The target is the crossover junction endodeoxyribonuclease RuvC from a Marinimicrobia bacterium, possibly just one domain of it: MRVIGFDPGINVTGFGILDYNKRNAKALGYGVIKPPQKNPLQDRLKYLHEETMKLLKDFNPDVVAVEDTFYHKNFKSALMLGQAKGVIILAAARNDIVCTEFAPKKVKQSVVGKEYFEIEGNPNTL

The starting binder is a 113-residue nanobody: EVQLVESGGGVVQPGGSLRLSCVASRIRVSLRTMAWYRQTPGNQRDWLATILDSGIIVYADSVKGRFTVSRDNAKNTVYLQMNSLRPEDTALYYCRDNSNDYWGQGTLVTVSS

Folding the sequences together gives this model.
């Protein structure tokens, strides 16, 4: 089972690619999406959406995982993260791929290496 | 027909660096999803990195931080910069046009002490 996890951001979105085999997760790859910062918000969201669509078609994951949106930062930052998350969720839907939410530590650890395989059995992650 | 020509392979000591080139003809690398693979004898080809037409790069976790992909659109060339080379990096290295499933002939990299 292949999963692409996303750490949403309007300026920088990180992603990691994982293969699960019998409860073991193997990190396959990673990258970032950086919309041109000089562009207006609508064009940056379009860029993020379109590049996500390309990644989903190229890597054909079974599941898209998106980092949970937080409200512990200021309210405006939470809204902007929600916009980035929304266009990623839309890309998963347009490819008929199941979308789920991850805790932030799980996504970051998957990008830099494997940890917390026991946590991957949590119903909210897979 | 599409042709992909890899070059820059050779013999290098552990810890050394090499830069591989993939020159394309009859396609524009700026309009294609291009990738690097390697193969050791008796094994399947291992994916190393992909560069999308937008310039977004996806790296395999196995080469994290040691390999860098770049592109020169004027020369129609994709590069693989390999640093901190190890004996296990010894392989035949391939460039691929993922959009059309076209492969180059490969360039041999040997890392030996």
């Amino acid at each position: 089972m292949r999963v692409i996890g996303f750490d949403p951001g309007i300026n920088v979105t990180g992603f990691g690619i994982l293969d699960y085999n019998k409860r073991n997760a193997k990190a396959l790859g990673y990258g970032v999406i950086k919309p041109p910062q000089k562009n207006p918000l609508q064009d940056r969201l379009k860029y993020l959406h379109e590049e996500t669509m390309k990644l989903l078609k190229d890597f054909n994951p079974d599941v898209v995982a998106v980092e949970d949106t937080f409200y512990h930062k200021n309210f405006k930052s939470a809204l902007m993260l929600g916009q980035a998350k929304g266009v990623i969720i839309l890309a998963a839907a347009r490819n008929d791929i199941v979308c789920t939410e991850f805790a932030p530590k799980k996504v970051k650890q998957s990008v830099v290496g494997k940890e917390y395989f026991e946590i991957e059995g949590n119903p909210n992650t897979l | 027909e599409v042709q992909l020509v890899e070059s820059g392979g050779g013999v290098v000591q552990p810890g050394g660096s090499l830069r591989l080139s993939c020159v394309a003809s009859r396609i524009r690398v700026s309009l294609r999803t291009m990738a690097w693979y390697r193969q050791t004898p008796g094994n399947q080809r291992d994916w190393l990195a992909t560069i999308l037409d937008s310039g977004i790069i996806v790296y395999a976790d196995s080469v994290k931080g040691r390999f860098t992909v770049s592109r020169d659109n004027a020369k129609n060339t994709v590069y693989l910069q390999m640093n901190s080379l190890r004996p296990e990096d010894t392989a035949l290295y391939y460039c691929r046009d993922n959009s059309n499933d076209y492969w180059g002939q490969g360039t041999l990299v040997t890392v030996s002490s």

The site has two halves. On the target's helical side, charged E51, K54 and D58 lie alongside Y47, L55 and F59. Its strand side offers F15 and the stretch from A27 to I33, with Y116 on a nearby loop. The nanobody meets this surface with CDR2 and the framework residues W47 and D61. Numbering runs sequentially along each chain and follows no antibody scheme.

All structures and binding effects here are computed, and none is measured. Each mutant is compared with the reference, the best design so far, which at first is the starting nanobody.

Is T50N with D53E likely to gain or lose affinity? Both sit in the binder's CDR2. T50 has no steady contact, while D53 forms a salt bridge with target K54, close to the like charge of E51. The pair is predicted to lose affinity. The mutant has no reliable binding pose, and the blame cannot be divided between the substitutions.

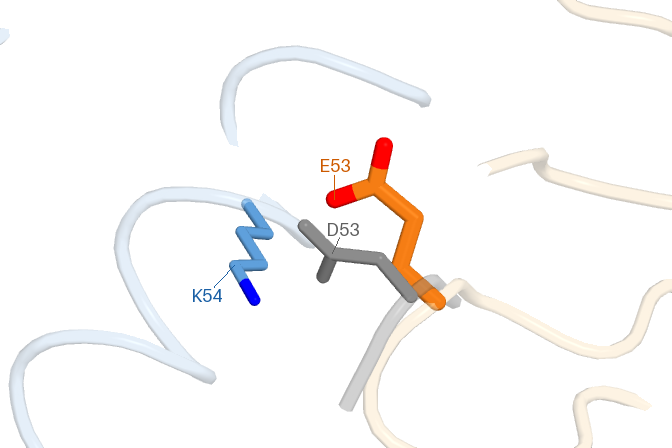
D53E beside target K54, with the old side chain gray, the new one orange and the target blue. These views use one predicted model apiece and draw its polar contacts as dashes; a bond that most other predictions lack is treated as absent in the text.

If T33Y and Y59R were made together, would the binder lose its grip? Its T33, in CDR1, only grazes target D58. Its Y59, in CDR2, packs against target Y30, and their backbones share a hydrogen bond. Yes, the grip is predicted to loosen. No clear pose emerges. Losing the aromatic packing at 59 might matter, but so might the new bulk at 33.

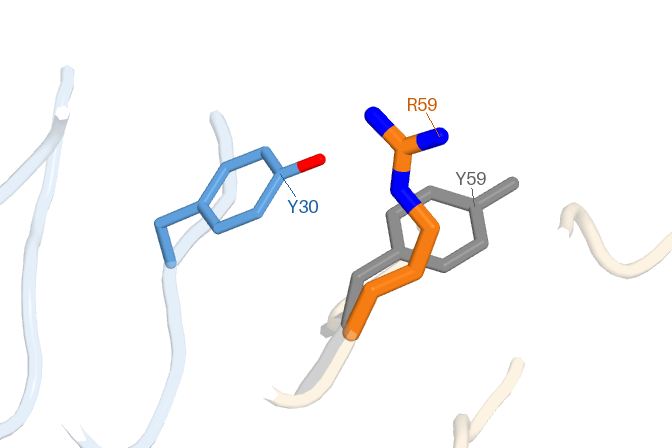
Y59R laid on the reference pose, with target Y30.

Could T33I boost binding? It replaces the threonine that brushes target D58 with a larger, nonpolar side chain. No, binding is predicted to fall. The mutant's placement is uncertain, and such a faint original contact does little to explain why.

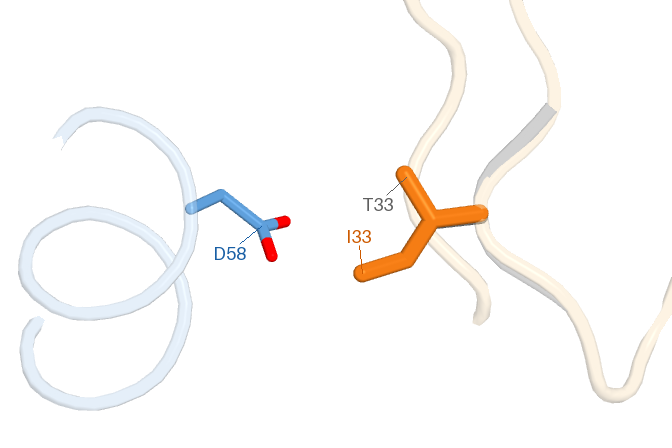
T33I laid on the reference pose, with target D58.

Would V58Y count as affinity maturation? The binder's V58, in CDR2, packs against target F15 and F59. No, it is expected to erode affinity. The modelled binder finds no settled position, perhaps because a tyrosine ring and its hydroxyl are too much for a hydrophobic spot that accommodates valine.

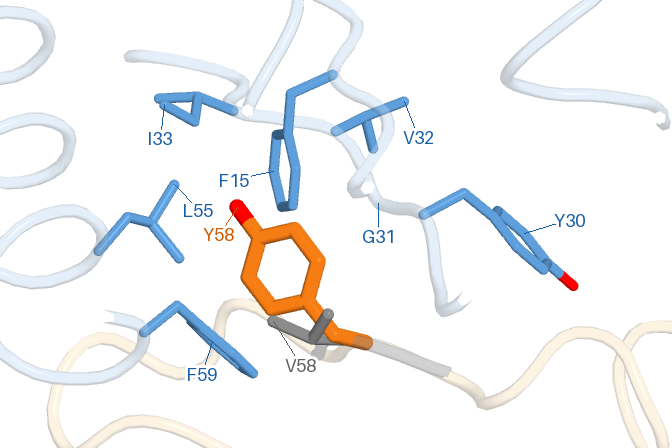
V58Y laid on the reference pose, with target residues including F15, L55 and F59.

Should we worry that L52H might wreck binding? The binder's L52, in CDR2, rests on target L55. Yes, binding is predicted to worsen. There is no dependable pose to inspect, so all we can say is that histidine does not replace leucine well in this version of the loop.

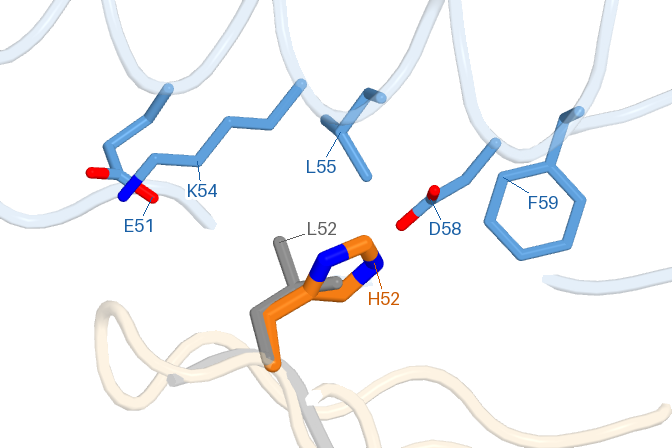
L52H laid on the reference pose, with target E51, K54, L55, D58 and F59.

How does D53E alone affect the bound state? The binder's aspartate pairs with target K54 near E51, and glutamate keeps the charge while adding one carbon. The bound state is predicted to be destabilised. With no convincing pose, the reason is a guess: the longer reach may misplace the charge between an attractive lysine and a repulsive glutamate.

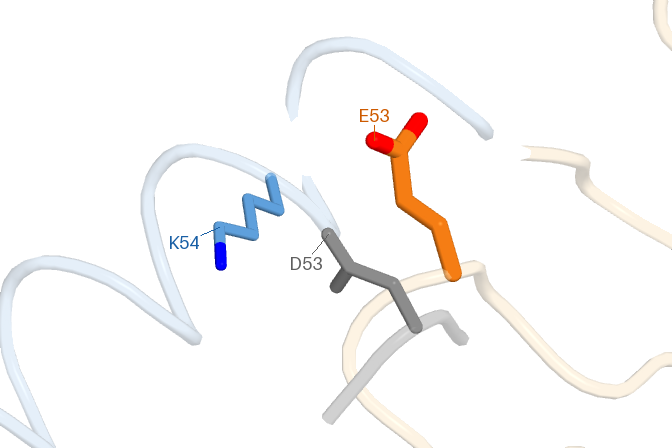
D53E with target K54.

Is S54M with I57T likely to gain or lose affinity? In the binder's CDR2, S54 hydrogen-bonds to target E51, and I57 lightly brushes Y30, G31 and V32. The prediction is a loss. The mutant cannot be placed with confidence. Methionine has no hydroxyl to offer E51, a plausible cost, though I57T may contribute too.

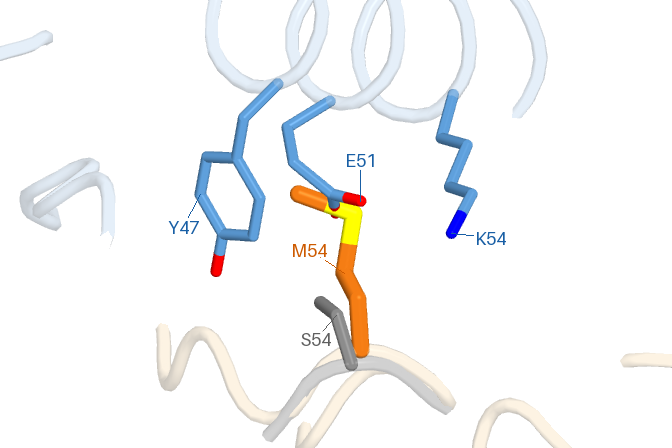
S54M laid on the reference pose, with target Y47, E51 and K54.

Would V58G loosen the binder's grip? It removes the side chain that sits against target F15 and F59. Yes, the modelled grip weakens. No firm pose appears. Glycine probably leaves a gap and makes the backbone more flexible, and with V58Y this suggests a spot that is particular about size.

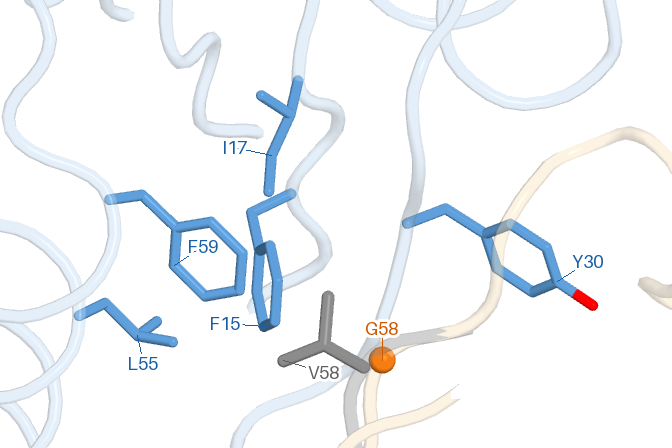
V58G laid on the reference pose, with target residues including F15 and F59.

Could L52R boost binding? The binder's leucine touches target L55, with acidic E51 and D58 nearby. No, it is predicted to reduce binding. The pose is unresolved. Nearby acids do not guarantee a salt bridge, and arginine may be too long here or too close to target K54.

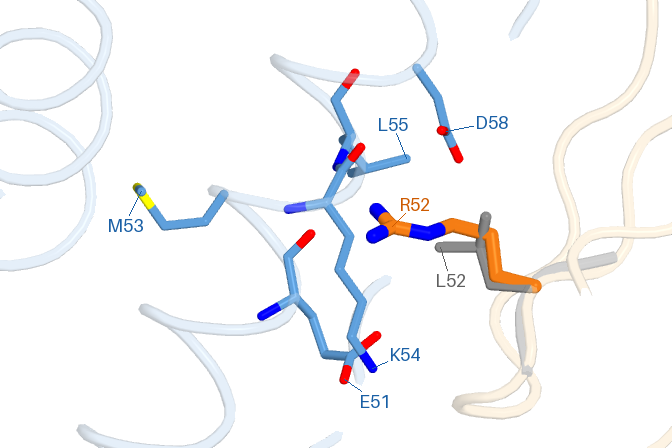
L52R laid on the reference pose, with target residues including E51, K54, L55 and D58.

Would I56T be an affinity-maturing change? The binder's I56, in CDR2, packs against target I33, Y47 and E51. Yes, predicted affinity improves greatly, and this mutant becomes the reference. T56 hydrogen-bonds to E51 and packs on F15, while binder D53 is no longer close to E51's like charge. Threonine keeps the branched shape of isoleucine but adds a hydroxyl, which probably suits a carboxylate neighbour much better than hydrocarbon does.

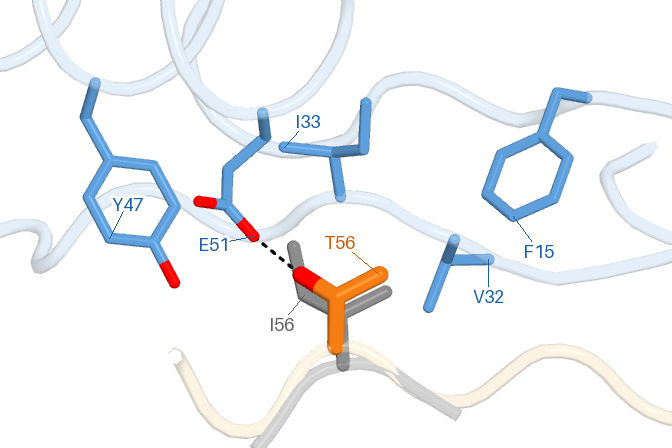
I56T with target F15, V32, I33, Y47 and E51.

Is there reason to fear S99T? The binder's S99 lies in CDR3 and has no lasting contact with the target. No, predicted binding is about the same, so the reference keeps its serine. Threonine makes no steady contact either, as fits a conservative substitution away from the interface.

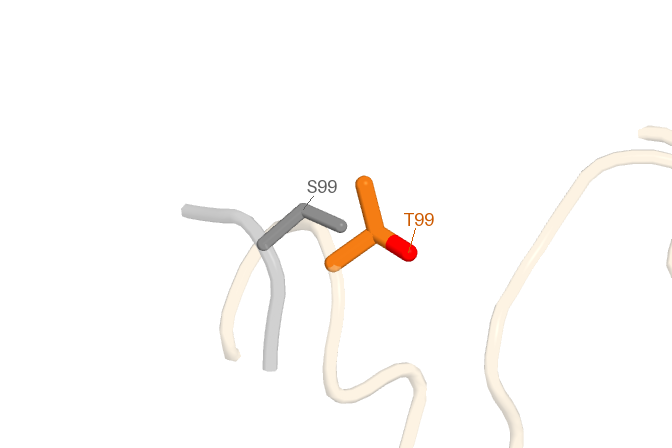
S99T, with no target residue near enough to draw.

What do I57E and N100G together do to the bound state? The binder's I57 skims target F15, Y30, G31 and V32, and N100, in CDR3, has no steady contact. The bound state is predicted to be stabilised, and both substitutions join the reference.

E57 skims the same residues and G100 makes no steady contact, so the contact changes lie elsewhere. Binder L52 gains packing on target L55 and S54 on Y47, while T56 leaves F15 and D53 moves back near E51. CDR2 may have settled differently, but neither substitution can be credited alone.

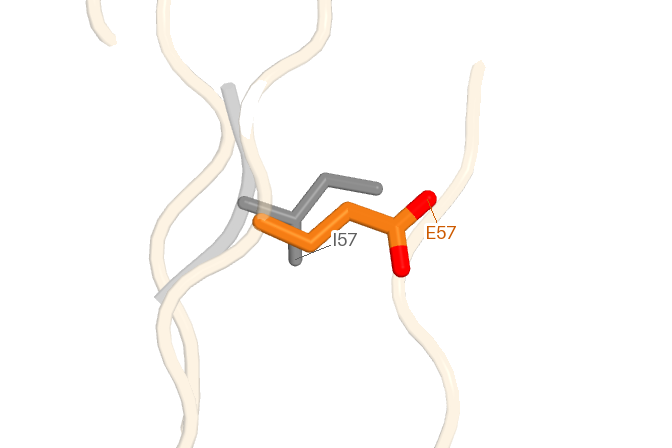
I57E, with no target residue near enough to draw.

Is L52H likely to gain or lose affinity in this reference? The binder's L52 now packs against target K54 as well as L55. It is predicted to gain affinity, and the mutant becomes the reference.

H52 keeps both packing contacts and adds hydrogen bonds to target E51 and D58, while framework K64 gains packing on target Y116. Histidine seems to suit this mixed patch because its ring can pack while its nitrogens engage the acids. The same substitution fared worse in the starting design, so its value depends on context, perhaps on how the intervening substitutions position CDR2.

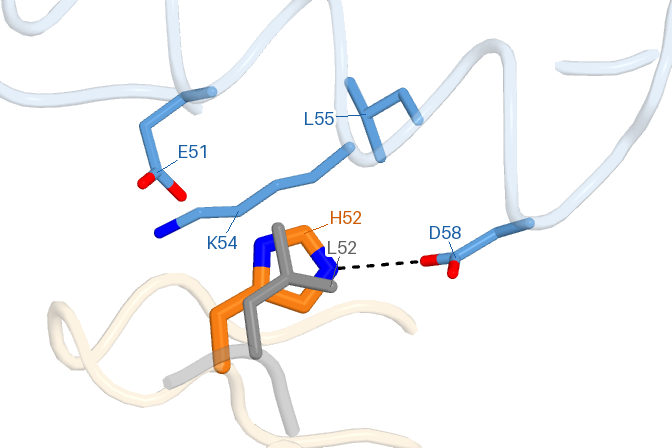
L52H with target E51, K54, L55 and D58.

If T56Y were made, would the binder lose its grip? Its T56 hydrogen-bonds to target E51. Yes, the predicted grip loosens sharply. No trustworthy pose remains. Tyrosine also has a hydroxyl, but at the far end of a large ring, so it probably crowds the site and cannot make the same bond.

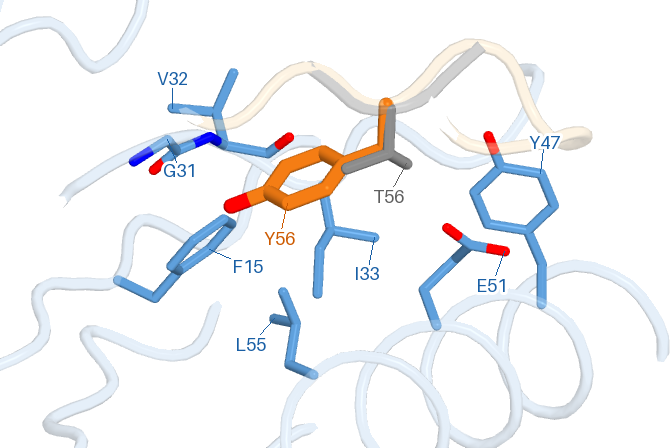
T56Y laid on the reference pose, with target residues including F15, I33, Y47 and E51.

Could V58F with Y59N boost binding? The binder's V58 packs on target F15 and F59, and its Y59 holds target Y30 through packing and a backbone hydrogen bond. No, predicted binding falls steeply.

F58 keeps valine's partners and adds L55, but N59 only grazes L28, G29 and Y30, and the backbone bond is gone. Binder K64 also loses target Y116, and G65 loses a backbone hydrogen bond to Y30. Either substitution could be prying the binder off the strand, and the extra packing at 58 does not appear to compensate.

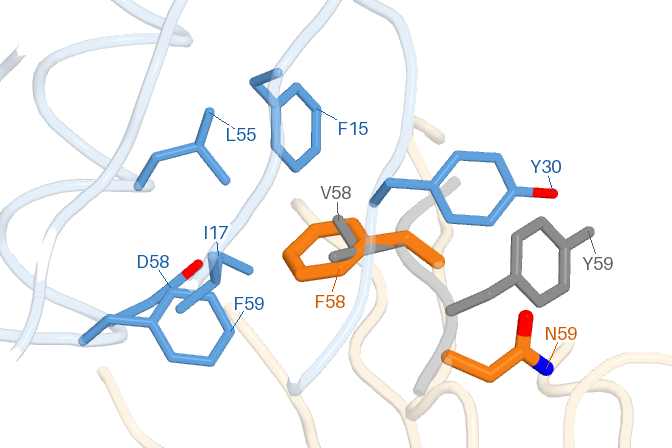
V58F and Y59N with target F15, I17, Y30, L55, D58 and F59.

Would S54Y mature affinity? The binder's S54 packs against target Y47 and hydrogen-bonds to E51. No, it is predicted to erode affinity severely. The mutant has no well-defined pose. Together with the mutant containing S54M, this suggests that the position needs a short side chain with its hydroxyl close to the backbone.

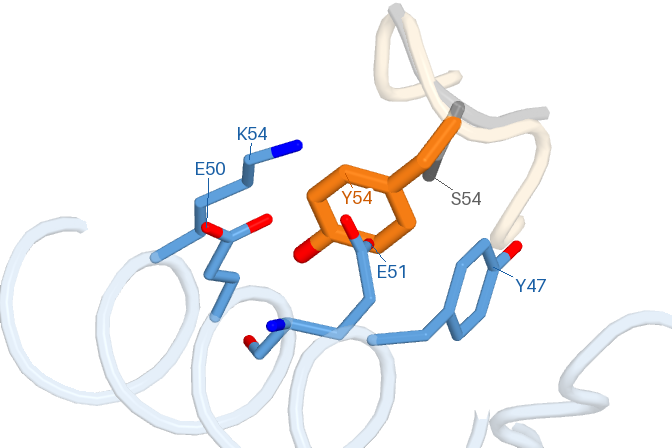
S54Y laid on the reference pose, with target Y47, E50, E51 and K54.

The best design overall carries L52H, I56T, I57E and N100G. It has a confidently modelled interface and is predicted to bind far better than the start: EVQLVESGGGVVQPGGSLRLSCVASRIRVSLRTMAWYRQTPGNQRDWLATIHDSGTEVYADSVKGRFTVSRDNAKNTVYLQMNSLRPEDTALYYCRDNSGDYWGQGTLVTVSS

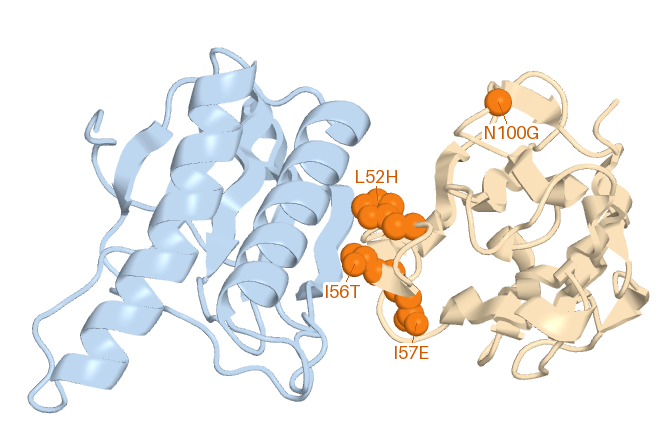
The final complex, with the target pale blue, the binder pale orange and the substituted side chains as orange spheres.

On the target's helical side, the predictions favor compact hydrogen-bonding side chains around E51. Binder S54 and T56 supply hydroxyls, and D53 pairs with target K54. H52 reaches both E51 and D58, though it helps only in the design already carrying T56, E57 and G100.

Across the rest of the site, they favor keeping a modest hydrophobe at binder position 58 against target F15 and F59, with W47 on G29 and F59. Along the strand, binder Y59, D61 and G65 make backbone hydrogen bonds to target Y30 and L28, and K64 packs on Y30 and Y116.

The predictions argue against large rings at binder positions 54 and 56, arginine at 52, glutamate at 53, isoleucine at 33, and either glycine or tyrosine at 58. Both mutants that replace Y59 also fare worse, though each carries a second substitution. In these models, a hydrogen bond at the right reach serves better than added bulk.